A patch of greasy side chains surrounded by charges sets a binder two chemical tasks: it has to cover the hydrophobic middle closely, and it has to make up for any water it strips from the polar rim. The site on the pilus assembly protein PilZ, from Gammaproteobacteria, is such a patch. Its strands present leucine, isoleucine, valine and methionine, while the nearby loops carry more hydrophobic residues alongside arginine and aspartate.

The target sequence: MSELRKSQRTMLKCRMRVTHTEIGQIEVKSRDISDGGIFLMTDEFELPPIGSILEGQVQGMMDDAPIIKMEIVRVEADGVGLRFILDDKDSD

The starting design, a 73-residue minibinder with three helices: SLEEIEEILNEAIEEAKYLYKDKGRSEDTAIFYINVVLDALYEAYKDSEEAQEFIEESFEKFLEYLKELEKEQ

Co-folded model of the target and the binder:
């Protein structure tokens, strides 16, 4: 099951600040990432349901890192899977 | 190993350049993508000063690349 369906996802533990009106600001780590989505480990936090939009900001070397909107598309016991809401250059 | 970092990082940078230059994604989207990879590598190899220097240099070069593209527009 896992080897056949998972394919070669890169395990990347990235520090992420997540913001949502109902949860405020929390800091979590990713488990894995693809070009269209990310899985965040959120076992200490209550998150809104599937379909909710969160804002994510990488907490790395850049102080003013971009904030990207993401939609919760899957909930698991230890975290949530999100898809990126990508936009074109015409967004501000 | 440094070889693995180099391979992962070069692929991520080329993808971020592709998103910005060829797919027309915003600068914020391209930087977000590369930052995920960079932070993960930075943490995974925090015990290697050589790896961390390589990651930092690669990020600076990527930002210069974006800056040069803005001048050409």
């Amino acid at each position: 099951m896992s080897e056949l369906r998972k394919s070669q996802r890169t395990m990347l533990k990235c520090r992420m600040r997540v913001t949502h009106t109902e949860i405020g600001q929390i800091e979590v780590k990713s488990r894995d990432i693809s070009d269209g989505g990310i899985f965040l480990m959120t076992d200490e936090f209550e998150l809104p349901p599937i379909g909710s939009i969160l804002e994510g900001q990488v907490q790395g070397m850049m102080d003013d890192a971009p904030i990207i909107k993401m939609e919760i598309v899957r909930v698991e016991a230890d975290g949530v899977g999100l898809r990126f809401i990508l936009d074109d250059k015409d967004s501000d | 190993s440094l070889e693995e970092i180099e391979e992962i990082l070069n692929e991520a940078i080329e993808e971020a350049k592709y998103l910005y230059k060829d797919k027309g994604r915003s600068e914020d989207t391209a930087i977000f993508y590369i930052n995920v990879v960079l932070d993960a590598l930075y943490e995974a190899y925090k015990d290697s000063e050589e790896a961390q220097e390589f990651i930092e240099e690669s990020f600076e070069k990527f930002l210069e690349y974006l800056k040069e593209l803005e001048k050409e527009q």

All structures and outcomes here were computed, with each effect read from a model's score for the predicted interface, and nothing was measured.

The binder laid its second helix across the patch, with smaller contributions from the loop before it and the other two helices. Each trial made a pair of swaps in the incumbent, the best design up to that point.

Trial 1 made G24A and S26N in the binder's loop. G24 had only grazed the target's D88 and K89, and S26 had brushed those and D87. Predicted affinity was essentially unchanged, and the starting design stayed. A24 rested on the target's L86 and N26 remained at the fringe near D87, so this edge of the interface seemed to tolerate modest changes.

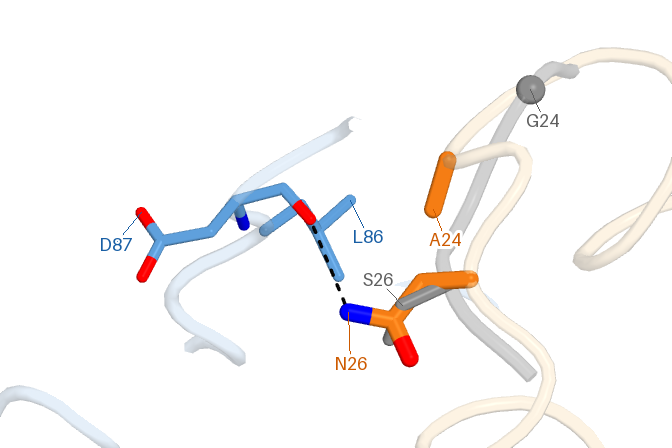
G24A and S26N near the target's L86 and D87, with the old binder laid onto the new pose, old side chains in gray, new ones in orange and target residues in blue. Here and below, any dashes link polar atoms that lie close in one sampled model; the text follows the consensus of the predictions, so the two can differ.

Trial 2 combined R25L with D39P. The binder's R25 had lain against the target's L86 and formed a salt bridge with D88. D39, in the second helix, had touched the target's C14, V58 and G60 and held R15 through both a salt bridge and a backbone hydrogen bond. The variant was a far poorer predicted binder, with no reliable pose. Proline lacks the amide hydrogen that a helix needs, making D39P the natural suspect, although R25L also removed a charge pair.

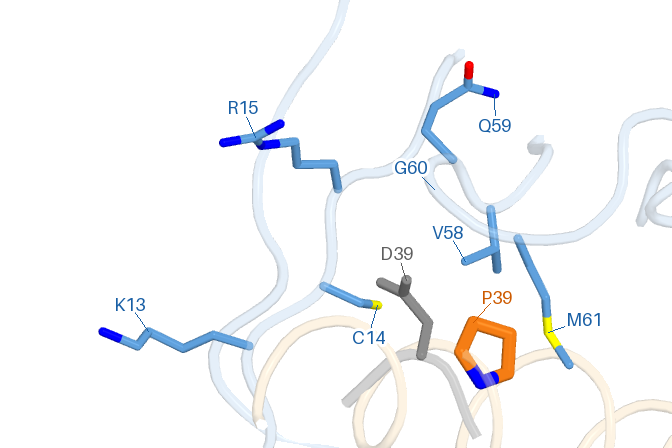
D39P beside the target's C14, R15, V58 and G60.

Trial 3 brought F32Y and E43I. The binder's F32 had sat among the target's M16, V58, I68 and F84, while E43 had formed a salt bridge with R15. Predicted affinity decreased sharply, and the model could not place the binder with confidence. Tyrosine adds only a hydroxyl, but burying one among hydrophobic side chains can be costly. This pair alone could not separate that cost from the loss of E43.

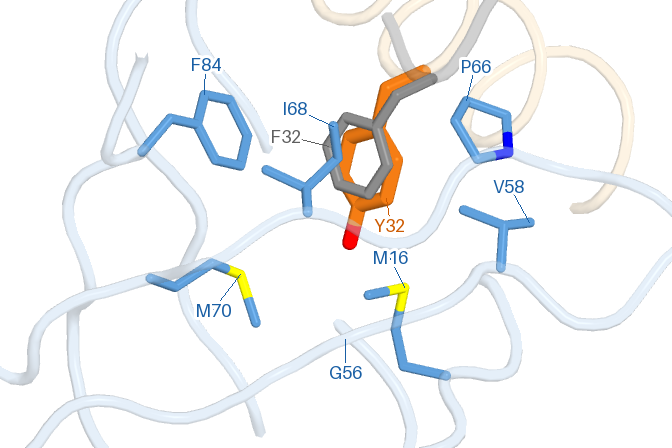
F32Y among the target's M16, V58, I68 and F84.

Trial 4 introduced two tyrosines, N35Y and E43Y. The binder's N35 had leaned on the target's V58, and E43 was again the partner of R15. The design ranked worse and had no dependable pose. A large ring at position 35 may have crowded the helix against the target, but either swap could have contributed.

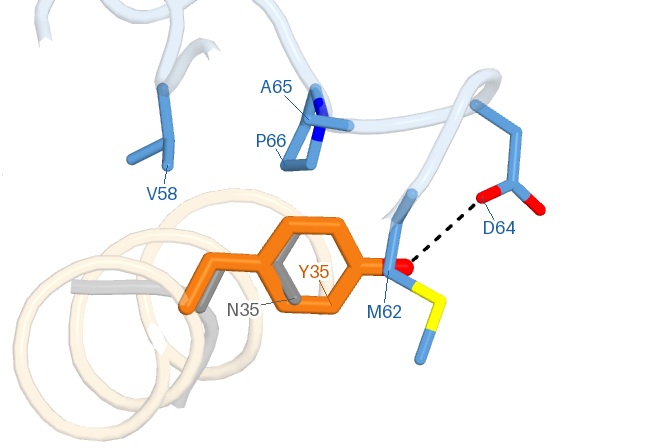
N35Y near the target's V58, M62, A65 and P66.

Trial 5 paired G24Y, at the lightly engaged loop position, with V36D, where the binder's valine had nestled against the target's C14 and I33. The pair was predicted to be very harmful, leaving the placement uncertain. A carboxylate at position 36 would probably have lost its water without gaining a partner, though the bulk of Y24 could not be ruled out.

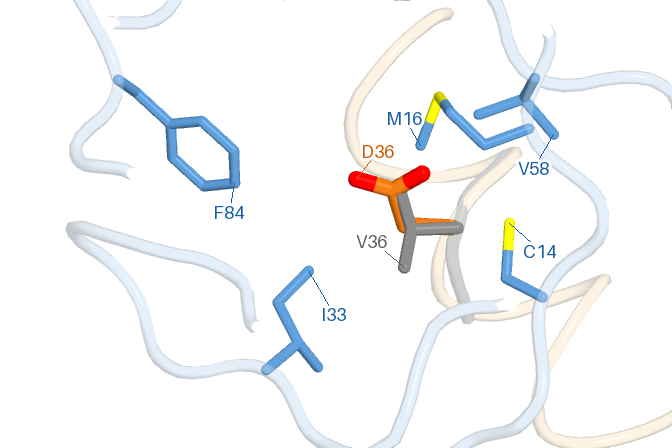
V36D, laid onto the earlier design's pose, by the target's C14, M16, I33, V58 and F84.

Trial 6 revisited G24A at the loop's edge and added F32D, replacing the ring that lay among the target's M16, V58, I68 and F84. This design was far inferior by the score and yielded no trustworthy pose. Because G24A had been tolerated in trial 1, F32D was the likely cause. It would have both emptied a hydrophobic pocket and put a charge into it.

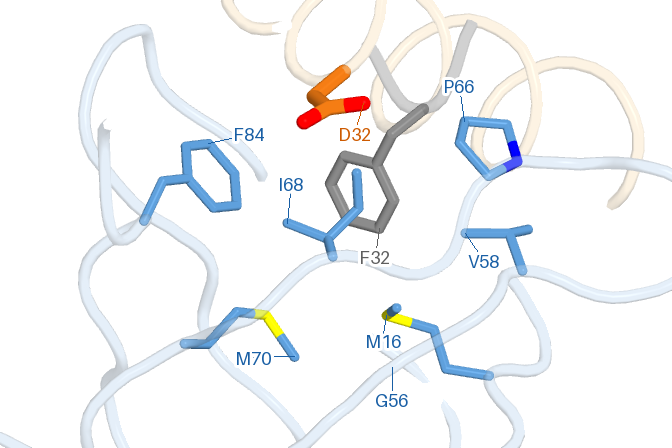
F32D in the pocket lined by the target's M16, V58, I68, M70 and F84.

Trial 7 tried I31F and D39S. The binder's I31 had touched the target's M62 and P66, and D39 had gripped R15 while lying against C14, V58 and G60. The result was a poorer predicted binder, again without a settled pose. Phenylalanine might have been too bulky at position 31, and serine both gives up the salt bridge and favors a helix only weakly. Their effects could not be told apart.

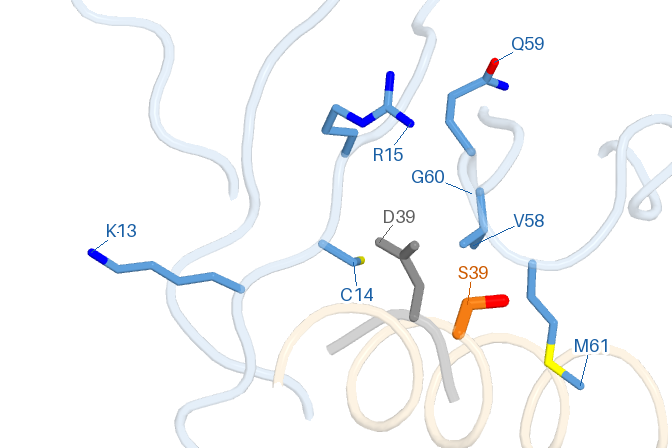
D39S facing the target's C14, R15, V58 and G60.

Trial 8 removed two negative charges with D28N and E43V. The binder's D28 had rested on the target's P66, and E43 had paired with R15. The swaps were predicted to be harmless but brought no gain, so the starting design remained the incumbent. N28 still rested on P66, whereas V43 made no lasting contact. The salt bridge from position 43 thus looked dispensable, which pointed to F32Y as the main problem in trial 3 and, less firmly, to N35Y in trial 4.

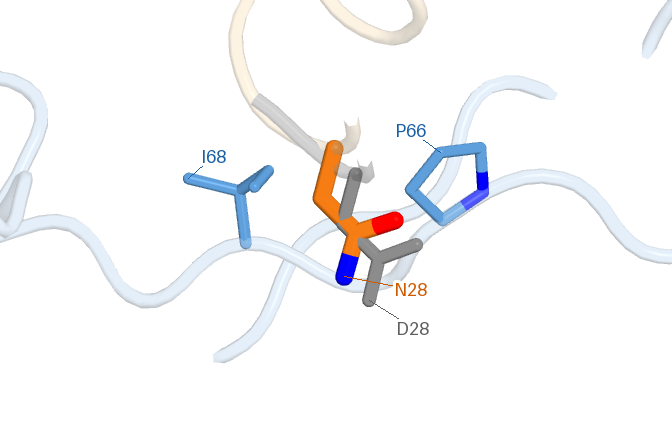
D28N next to the target's P66 and I68.

Trial 9 made R25Y and D39A, replacing the binder's salt-bridge partners for the target's D88 and R15. R25 had also touched L86, and D39 had touched C14, V58 and G60. Predicted affinity increased, and the variant became the incumbent. Y25 lay against the target's F84 and L86, while A39 only skimmed the surface. The binder's T29, F32 and N35 picked up the target's F84, I38 and M61, respectively, and E43 let go of R15. Hydrophobic packing appeared to outweigh the lost charge pairs, and alanine suits a helix better than proline or serine does, but neither swap was tested alone.

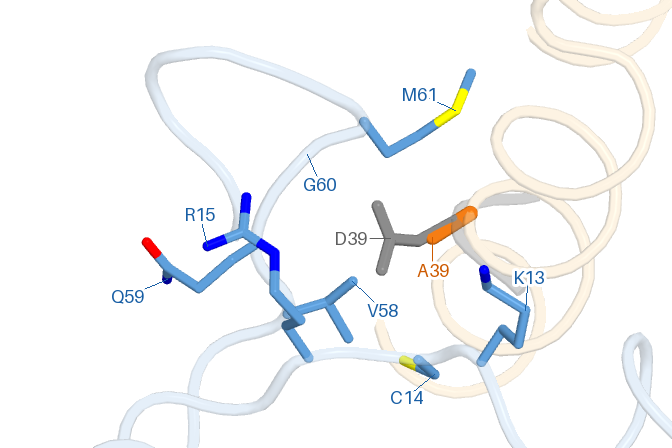
D39A opposite the target's C14, R15, V58, Q59 and M61.

Trial 10 combined E15T and Y33K. E15, in the binder's first helix, had sat close to the like charge of the target's D35, and Y33 had packed against the target's I33. The variant ranked worse and was dropped. T15 scarcely reached D35, while K33 touched D35 and F84 and hydrogen bonded to the backbone of S34. The binder's F32, V36 and F59 lost their contacts with the target's M70, I38 and M61, respectively. Looser hydrophobic packing may have cost more than the new hydrogen bond and the relief of repulsion returned.

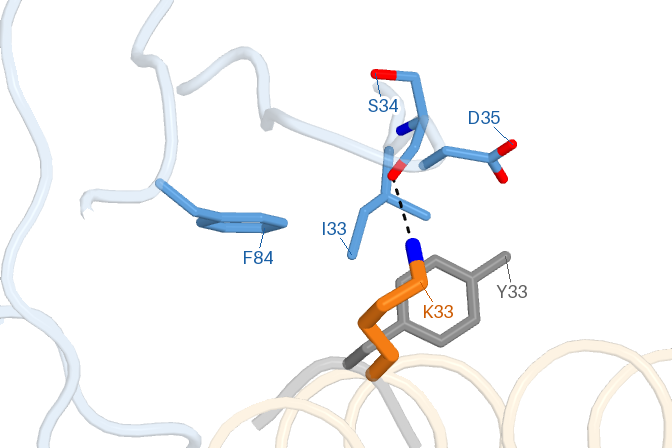
Y33K beside the target's I33, S34, D35 and F84.

Trial 11 made L38A and E70M. The binder's L38 had pressed on the target's M61, whereas E70, in the third helix, had no persistent contact. This was a better predicted binder, and both swaps were carried forward. A38 hardly met M61, and M70 of the binder stayed off the target. The binder's Y42 now packed on M61, though N35 no longer did, and I31 and L63 packed on the target's M62. Trimming the leucine may have let that methionine-bearing loop settle differently, although an indirect effect of E70M was possible.

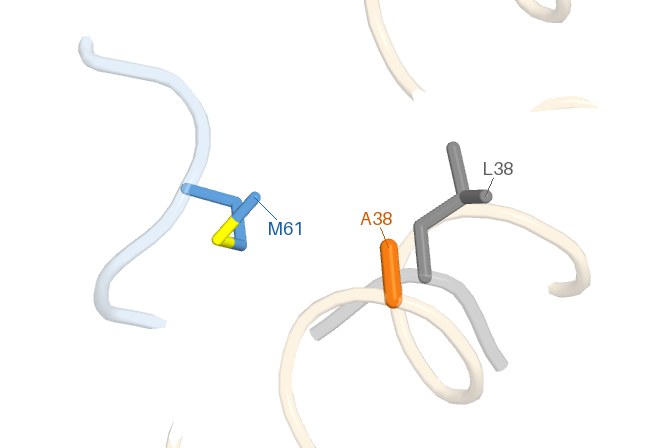
L38A next to the target's M61.

Trial 12 brought E4P and A40G. E4, near the binder's N terminus, had made no regular contact, and A40 had touched the target's L12 and K13. The pair was predicted to be helpful and gave the next incumbent. P4 stayed clear of the target and G40 made only glancing contact, but the binder's L41 reached L12, and E15 formed a salt bridge with the target's R5 while packing on D35. Glycine usually destabilizes a helix, yet losing a methyl group here may have allowed a closer approach. The share due to E4P was unknown.

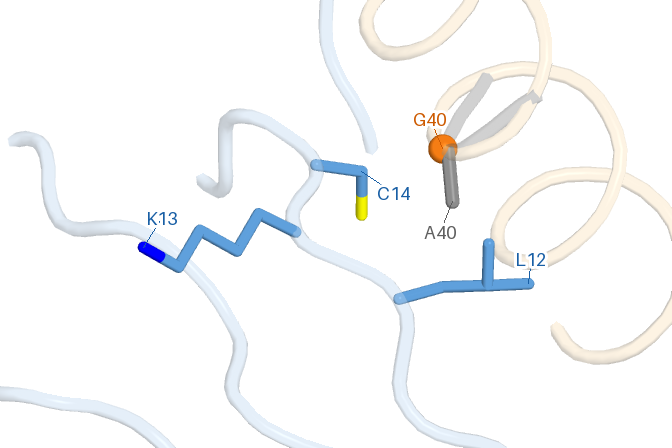
A40G facing the target's L12, K13 and C14.

Trial 13 enlarged two residues of the third helix with F59W and L63W. F59 had covered the target's M61 and M62, and L63 had touched M62. Predicted affinity decreased, so the incumbent stood. The tryptophans reached only the same methionines, and the binder's E15 lost its salt bridge with R5. The extra bulk may have nudged the binder without finding new surface to cover.

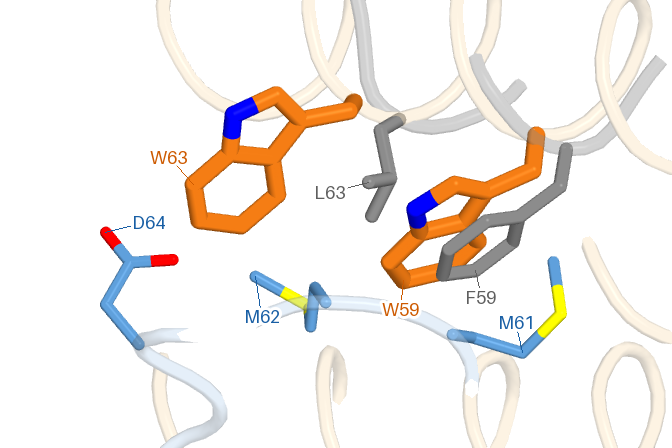
F59W and L63W by the target's M61, M62 and D64.

Trial 14 tested Y25F and N35L. The binder's Y25 had by then spread over the target's F84, I85 and L86, and N35 had touched V58 and M62. The design ranked about level with the incumbent and was not kept. F25 held the same contacts, suggesting that the ring mattered more than its hydroxyl. L35 added the target's A65 and the binder's A38 met M61, with no evident benefit.

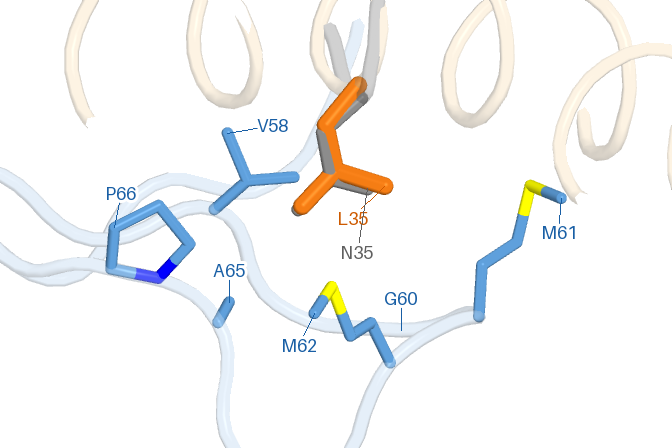
N35L near the target's V58, M62 and A65.

Trial 15 combined Y25G with A39Y. The binder's Y25 had covered the target's F84, I85 and L86, while A39 had come to rest on M61. The variant was inferior by the score and was set aside. Y39 stretched over the target's C14, R15 and the V58 to M61 segment, hydrogen bonding to R15 and the backbone of Q59. G25 barely reached L86, although the binder's K23 now touched it. Either the new contacts did not repay the loss of the ring at 25, or position 39 was better left small.

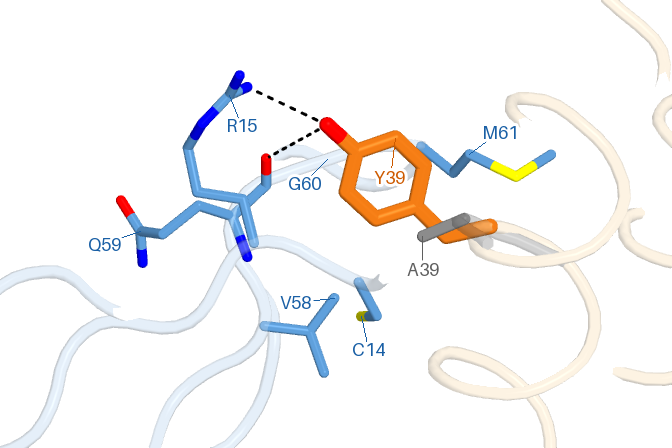
A39Y across the target's C14, R15, V58, Q59, G60 and M61.

Trial 16 made two conservative swaps in the first helix, E11D and L19I. E11 had had no consistent partner, and L19 had packed on the target's D35. The design ranked better and became the incumbent. D11 stayed off the target and I19 kept the contact with D35. The binder's Y18 also reached D35, and K23 gained a salt bridge to it and a hydrogen bond to its backbone. A small repositioning of the helix could explain this, though the contacts did not show which swap was responsible.

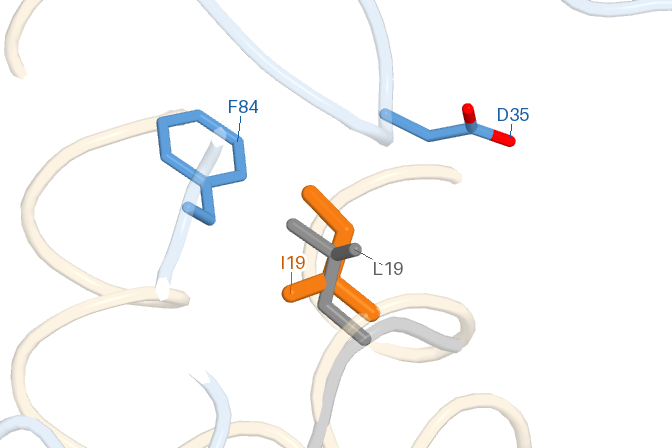
L19I near the target's D35 and F84.

That design was the best overall, a far better predicted binder than the start, with a confidently modelled interface. It carried E4P, E11D, L19I, R25Y, L38A, D39A, A40G and E70M.

The final sequence: SLEPIEEILNDAIEEAKYIYKDKGYSEDTAIFYINVVAAGLYEAYKDSEEAQEFIEESFEKFLEYLKELMKEQ

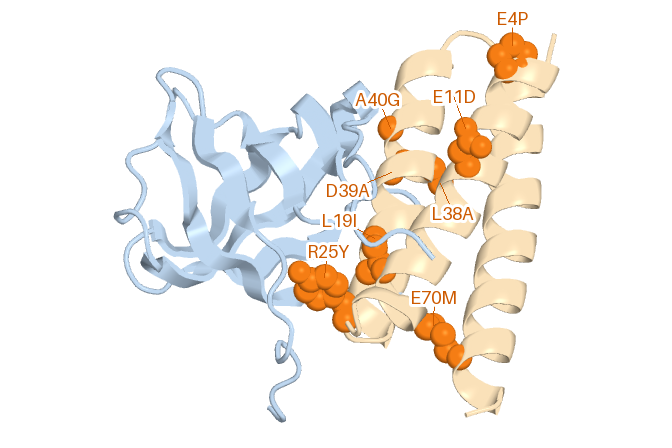
The final complex, with the target in pale blue, the binder in pale orange and the side chains that differ from the start as orange spheres.

Against this target, the predictions favor a helix anchored by hydrophobic residues: phenylalanine at binder position 32, in the pocket formed by the target's M16, I38, V58, I68, M70 and F84, and valine at 36 against C14 and I33. They favor an aromatic ring at 25 over the target's F84 to L86, and Y33 beside the target's I33. Small side chains at binder positions 38, 39 and 40 accompanied the gains, with V37 and L41 covering the target's L12, and I31, Y42, F59 and L63 gathered around its M61 and M62. At the rim, the best model paired the binder's K23 with the target's D35 and E15 with R5, while the original salt bridges to R15 and D88 were expendable.

The predictions argue against a hydroxyl or charge at 32, a charge at 36, proline in the middle of the binding helix, and tryptophans at 59 and 63 together. Large rings at 31, 35 and 39 also appeared only in designs that ranked worse. Since every swap came with a partner, these preferences are inferences, strongest for keeping phenylalanine at 32.